Designing a nanobody against a TonB family C-terminal domain

The target, a TonB family C-terminal domain from Enterobacterales: MSGHQGWQSEVHQRIAKTKRYPRAALRYRSTGVSHIKVVLDSRGQVIAASLLNSSGTKILDKEALATISRAAPFPTPPETLLVDGRVEFIAPIVFDTTSI

The starting nanobody, numbered sequentially along its chain: QVQLVESGGGLVQPGGSLRLSCAASGFTLSSNIMNWYRQVPGQGLEWVTSIFVSGRTRYADSVKGRFTVSRDNPKSTVSLQMNSLKPEDTGVYYCMAILLKEGGLVHWGQGTQVTVSS

The predicted pose of the binder on its target:
């Protein structure tokens, strides 16, 4: 995975740009990180997305999954990362304005 | 360059203990979220624990009470103390960093093998 840091950076930038902090979570100052396992096809479409680790807040987890769906299609994965036409990675969706 | 290097894996009997270490370089450990994952044979990649900027920790249900994650910011090291080990804890353990100022970009270590077997 480390050999394609440019593609990984583009993926995480797409996620960050697409992410929305839910109003209810902001009101209650909820923070956390949802760890999402994402599977993409060779065109960058999302085949699967699942929650590996909860942020501790259902509202944030729901938004994290919605963010992955909205961000599709992702930048086209390099051929060298594809296994049977798919690439799998962990996407942390960070909701924490105080840790920056 | 960001690097994460795990060490401390090995073969241990059920009920035994191991302490894993993750040496981090190329970023400020205390400003980022650090994680342990494991690749368990037949089950894929599984989250084990996280330690947050504040020092707050979280654990997978399967390891709560047995595993303790800790951080030594001056030494740029994250450790995982694993007690009461079970055969189902067997796997390759990975240190993973979430770089907060880089949009949550992740970096993985190479992994260290833990084998729990009689």
């Amino acid at each position: 995975m480390s050999g394609h840091q440019g593609w990984q950076s583009e993926v995480h930038q797409r996620i960050a740009k697409t992410k929305r902090y839910p109003r209810a979570a902001l009101r209650y100052r909820s923070t956390g990180v949802s760890h999402i396992k994402v599977v993409l096809d060779s065109r960058g479409q999302v085949i699967a997305a699942s929650l590996l680790n909860s942020s501790g807040t259902k509202i944030l987890d729901k938004e994290a999954l919605a963010t992955i769906s909205r961000a599709a299609p992702f930048p086209t994965p390099p051929e060298t990362l594809l296994v049977d036409g798919r690439v799998e990675f962990i996407a942390p969706i960070v909701f924490d304005t105080t840790s920056i | 360059q960001v690097q994460l290097v795990e060490s401390g894996g090995g073969l241990v009997q059920p009920g035994g203990s191991l302490r894993l270490s993750c040496a981090a370089s190329g970023f400020t450990l205390s400003s980022n979220i650090m994680n342990w994952y494991r690749q368990v044979p037949g089950q894929g990649l599984e989250w084990v624990t996280s330690i947050f900027v504040s020092g707050r920790t979280r654990y997978a249900d399967s390891v709560k009470g047995r595993f303790t994650v800790s951080r030594d910011n001056p030494k740029s090291t994250v450790s995982l103390q694993m007690n009461s080990l079970k055969p189902e804890d067997t796997g390759v353990y990975y240190c993973m960093a979430i770089l907060l100022k880089e949009g949550g970009l992740v970096h993985w270590g190479q992994g260290t093998q833990v084998t729990v077997s009689s």

All structures here are computed, and every binding outcome is a prediction drawn from them, not a measurement.

Q: The first step is T28I, at a CDR1 position where the binder's Thr28 has no stable contact with the target. What happens to binding?

A: It likely stays put. Ile28 makes no stable contact either, so the added hydrophobic surface seems to have nothing to act on. The starting design remains the baseline.

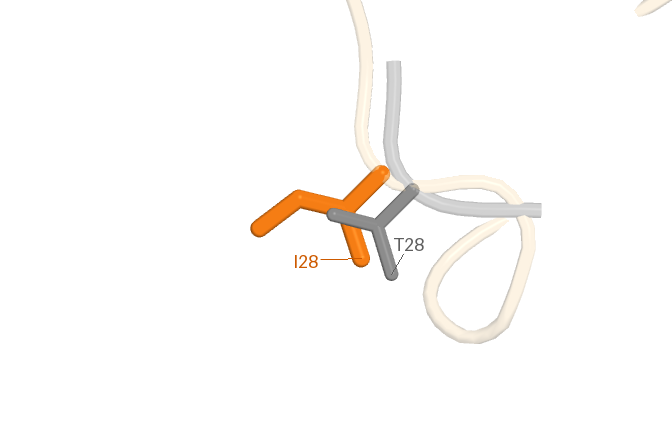
T28I, with no target residue near enough to draw; close-ups show old side chains in gray, new ones in orange and target residues in blue. Throughout, dashed lines are the polar contacts of just the one model drawn; the text follows the consensus of the predictions, so the two can differ.

Q: I33V shortens the binder's Ile33, a CDR1 residue that grazes the target's Val33. True or false: the variant and the baseline bind about equally?

A: False; the variant is predicted to bind worse. Valine loses the contact, which suggests that isoleucine's extra carbon is needed to reach this hydrophobic spot. Ile33 stays.

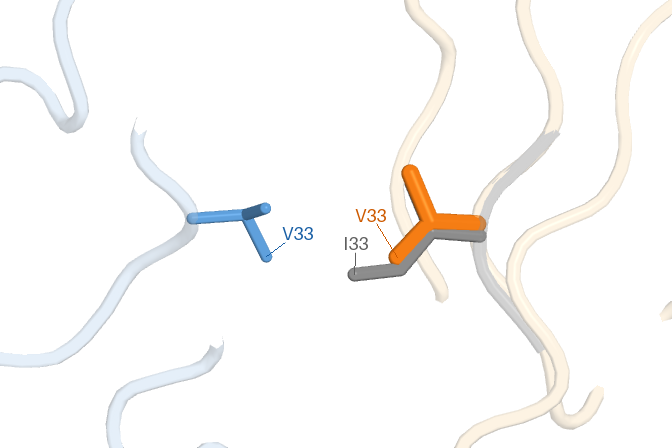
I33V beside the target's Val33.

Q: In CDR2, the binder's Val53 lightly touches the target's Ser99. Does V53Y leave binding better or worse?

A: Worse, in the model. Tyr53 hydrogen-bonds to the target's Asp96, and the binder's Phe52 settles against the target's Val33, but the binder's Arg58 loses its hydrogen bond to the target's Ser54 backbone. The large ring may shift CDR2 at a net cost, and it is not kept.

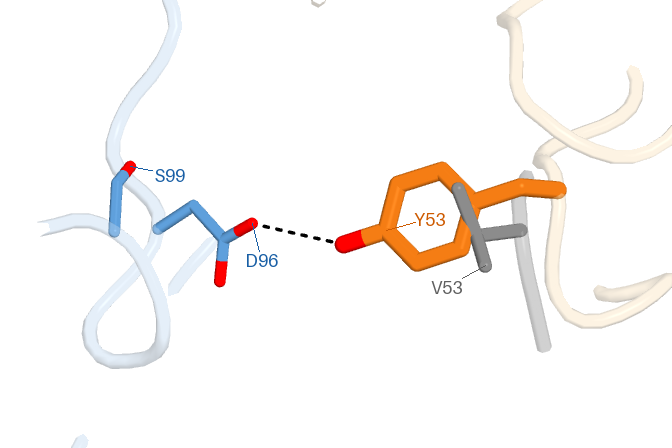
V53Y with the target's Asp96 and Ser99.

Q: S50R/L100Q changes the binder's Ser50 in CDR2, which brushes the target's His35, and Leu100 in CDR3, which rests on the target's Val94. Does this improve, impair or maintain binding?

A: It likely impairs it severely, and the pair is dropped. No reliable bound arrangement emerges. Arginine could crowd the interface, and glutamine is a polar partner for valine, but their effects cannot be separated.

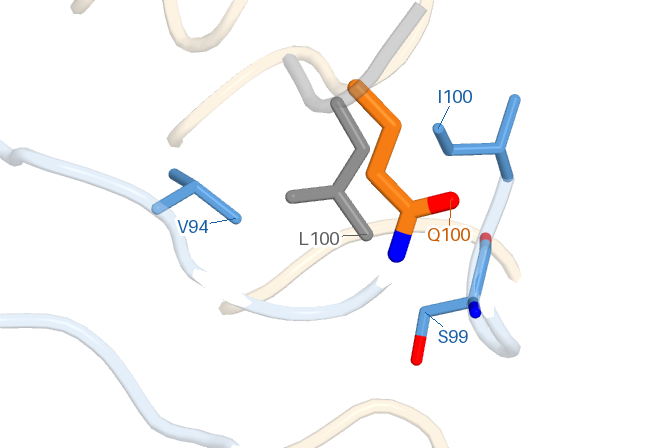
L100Q laid onto the earlier design's pose, with the target's Val94, Ser99 and Ile100.

Q: The binder's Asn35 in CDR1 skims the target's His35, while Gly104 in CDR3 skims the target's His12 and Pro92. Should N35S/G104L be avoided?

A: Yes, predicted binding drops sharply, so the baseline stands. The model cannot place the variant with confidence, and this step alone cannot say which replacement is responsible.

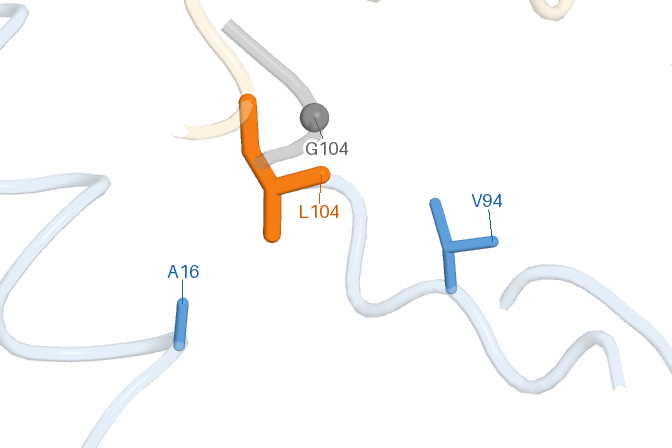
G104L with the target's Ala16 and Val94.

Q: What does G104L do by itself, replacing that same glycine beside the target's His12 and Pro92?

A: It greatly weakens predicted binding, even without N35S. Leu104 reaches the target's Val94 and the binder's Phe52 meets the target's Val33, but the binder's Leu105 comes off the target's His12. Glycine probably stays because its small size and backbone freedom let CDR3 lie close to the target's helix.

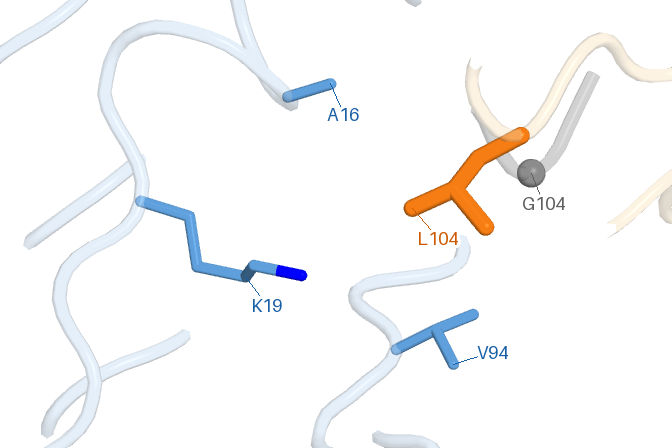
G104L with the target's Ala16, Lys19 and Val94.

Q: F52L/L100Y alters the binder's Phe52 in CDR2, in slight contact with the target's Val33, and Leu100, which sits on the target's Val94. What happens to binding?

A: It likely falls a long way, and neither replacement is kept. Leu52 has no steady partner, while Tyr100 lies against the target's Val94 and Asp96. The loss could come from the missing ring at 52, the added bulk at 100, or both.

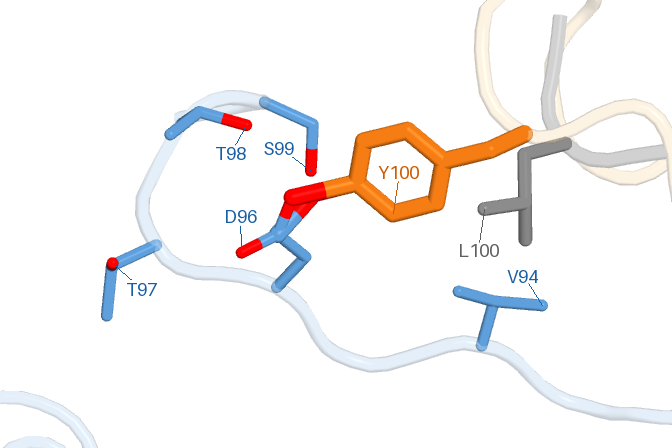
L100Y with the target's Val94, Asp96, Thr97, Thr98 and Ser99.

Q: V53T/V106T replaces the binder's Val53, which grazes the target's Ser99, and Val106 in CDR3, which leans on the target's His12 and Pro92. True or false: binding stays about the same?

A: True, by prediction, and the baseline is unchanged. Thr53 hydrogen-bonds to the target's Ile100 backbone, while Thr106 keeps Pro92 but loses His12. Threonine's valine-like shape may suit both positions, or a gain may offset a loss.

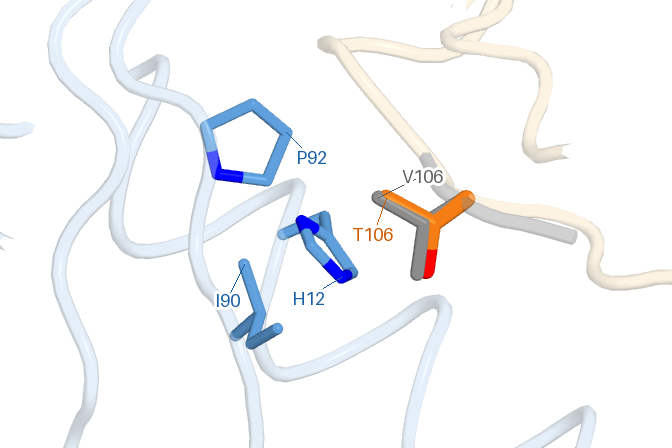
V106T with the target's His12, Ile90 and Pro92.

Q: The binder's Leu105 in CDR3 lies along the target's helix at Gln8, Ser9 and His12. Is binding better or worse with L105S?

A: Far worse, according to the model. Ser105 holds none of these contacts, and a gain between the binder's Phe52 and the target's Val33 does not compensate. Leucine stays, its larger nonpolar side chain apparently needed to cover this face of the helix.

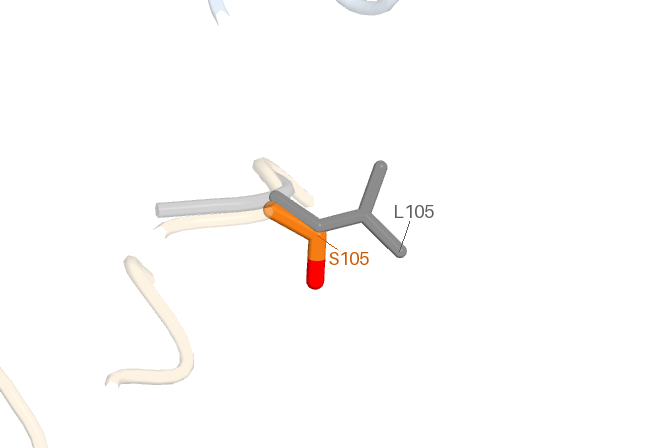
L105S, with the old binder laid onto the new pose and no target residue near enough to draw.

Q: The binder's Ile98 in CDR3 presses against the target's Pro92. Does I98T improve, impair or maintain binding?

A: It likely impairs it badly, leaving no trustworthy model of the complex. Threonine is smaller and more polar, so it plausibly covers the nonpolar proline ring poorly. Ile98 is retained.

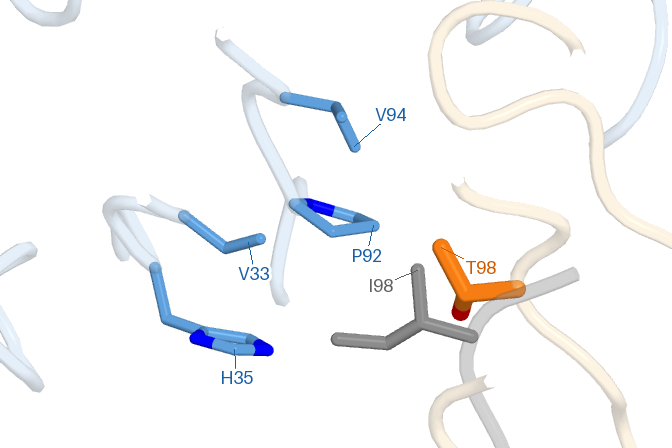
I98T with the target's Val33, His35, Pro92 and Val94.

Q: The binder's Arg58 in CDR2 hydrogen-bonds to the target's Ser54 backbone. Should R58H be avoided?

A: Yes, expected binding drops steeply, and the binder's placement becomes uncertain. Histidine is shorter and usually uncharged, so it may be unable to reach and hold that loop backbone as arginine does. Arg58 remains.

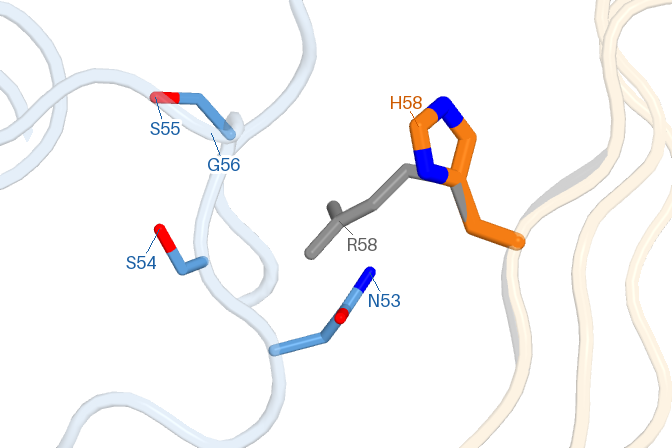
R58H laid onto the earlier design's pose, with the target's Asn53, Ser54, Ser55 and Gly56.

Q: V106I adds one carbon to the binder's Val106, which contacts the target's His12 and Pro92. What does it do to binding?

A: It weakens predicted binding greatly and is discarded. Ile106 keeps Pro92 and loses His12. Thr106 does the same in a pair that holds level, so the lost contact is an incomplete explanation; there may simply be no room for a larger residue.

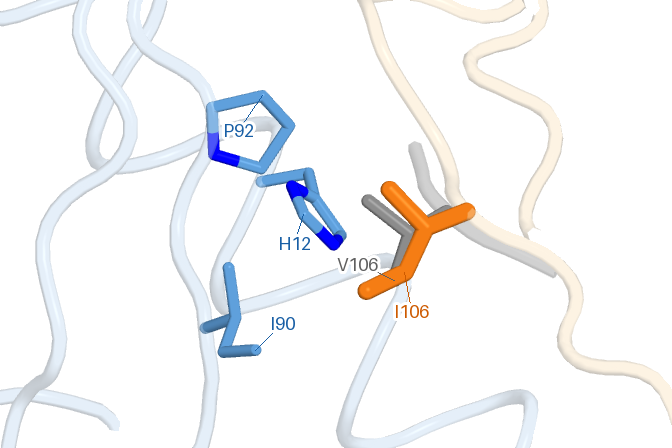
V106I with the target's His12, Ile90 and Pro92.

Q: L100I/K101R changes two neighbors in the binder's CDR3: Leu100, which rests on the target's Val94, and Lys101, which has no lasting contact. What happens to binding?

A: It likely goes up, and this variant becomes the baseline. Neither Ile100 nor Arg101 touches the target steadily, so the contacts do not explain the gain, and neither replacement can take the credit alone.

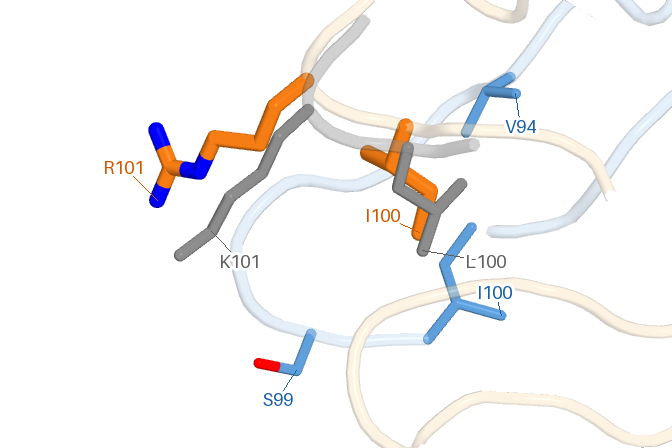
L100I/K101R with the target's Val94, Ser99 and Ile100.

Q: G103N gives a side chain to the binder's Gly103, a CDR3 residue that brushes the target's His12 and Ala16. True or false: the variant and the baseline bind about equally?

A: False; the variant is predicted to bind better and takes over as the baseline. Asn103 nestles against the target's His12, Gln13 and Ala16. Its compact amide seems to suit this partly polar stretch of helix, filling space that glycine leaves empty.

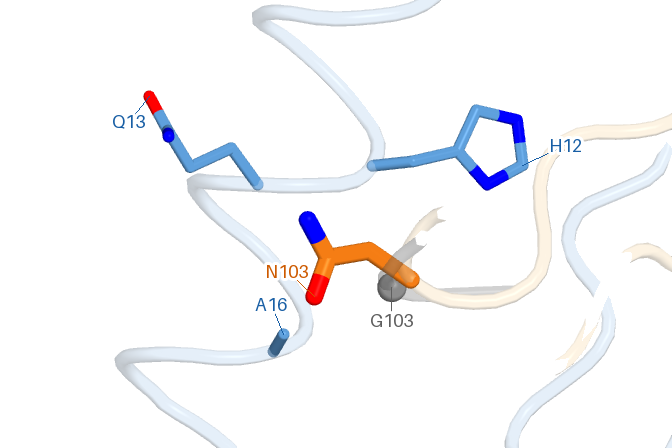
G103N with the target's His12, Gln13 and Ala16.

Q: In the current baseline, the binder's Val53 has no steady target contact. Does V53P leave binding better or worse?

A: Better, in the model, and Pro53 joins the baseline. It makes no steady contact either, so any explanation is indirect. Proline restricts the backbone and may hold CDR2 in a useful shape without tyrosine's bulk.

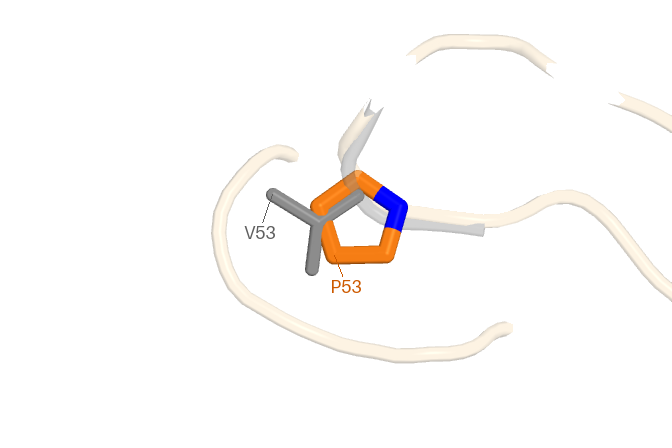
V53P, with no target residue near enough to draw.

Q: The binder's Ser50 still lightly touches the target's His35. Does S50N improve, impair or maintain binding?

A: It likely maintains it. Asn50 grazes the target's Val33 instead, apparently trading one marginal contact for another. The baseline keeps serine.

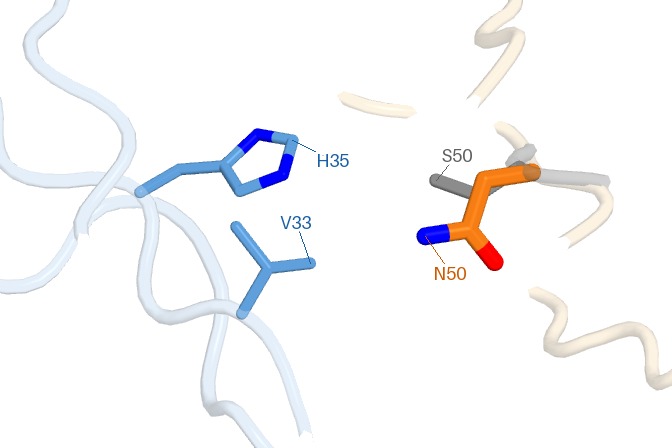
S50N with the target's Val33 and His35.

Q: The binder's Ile98 now contacts the target's His35 and Pro92, and the backbone of the binder's Gly104 hydrogen-bonds to the target's His12. Should I98R/G104L be avoided?

A: Yes, predicted binding plunges, with no dependable bound structure, and the pair is rejected. G104L is damaging by itself in the starting design and may explain this too. A long, charged arginine looks ill suited to the proline contact, but its effect is not isolated.

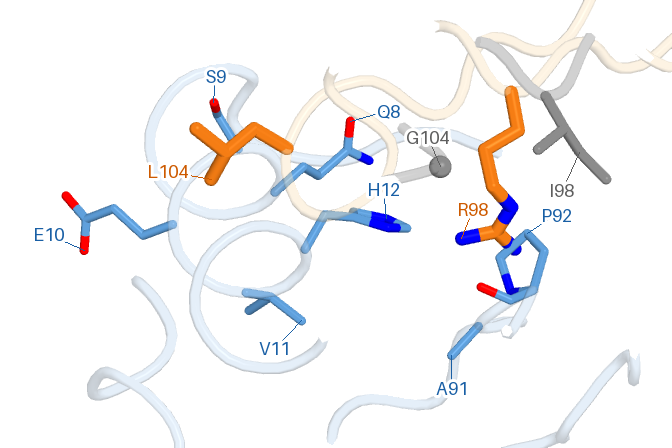
I98R/G104L laid onto the earlier design's pose, with the target's Gln8 through His12, Ala91 and Pro92.

The best design overall carries V53P/L100I/K101R/G103N and is predicted to bind far better than the start, with a confidently modeled interface: QVQLVESGGGLVQPGGSLRLSCAASGFTLSSNIMNWYRQVPGQGLEWVTSIFPSGRTRYADSVKGRFTVSRDNPKSTVSLQMNSLKPEDTGVYYCMAILIRENGLVHWGQGTQVTVSS

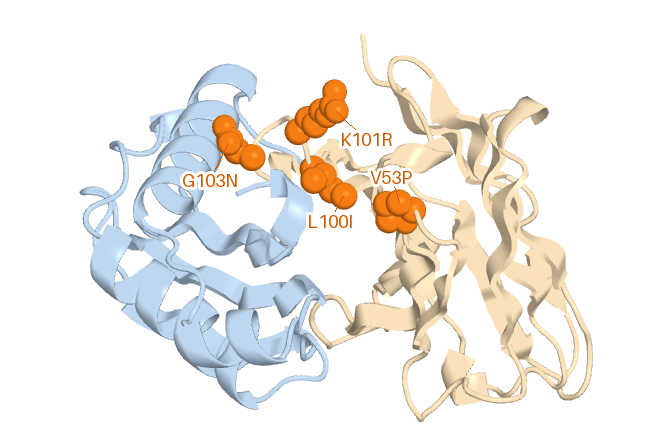
The final complex, with the target in pale blue, the binder in pale orange and side chains that differ from the start as orange spheres.

Against the target's helix, the predictions favor a close-fitting CDR3: asparagine at binder position 103 for His12, Gln13 and Ala16, glycine at 104 with its backbone bonded to His12, and leucine at 105 over Gln8 and His12.

Against the target's strands, they favor mostly hydrophobic side chains of the right size. The binder's Ile98 covers His35 and Pro92, its Val106 meets Pro92, and its Ile33 and Phe52 share the target's Val33. Framework residues, untested here, add to this: Tyr37, Leu45 and Trp108 surround the target's Ile90, Tyr37 also hydrogen-bonds to His35, and Trp47 lies against Asn53. Nearby, the binder's Arg58 supplies a long-reaching hydrogen bond to the target's Ser54 backbone.

Away from direct contact, the predictions favor proline at binder position 53 and the Ile100/Arg101 pair. They argue against added bulk at 53, 104 or 106, and against shortening the side chains at 33, 58, 98 or 105.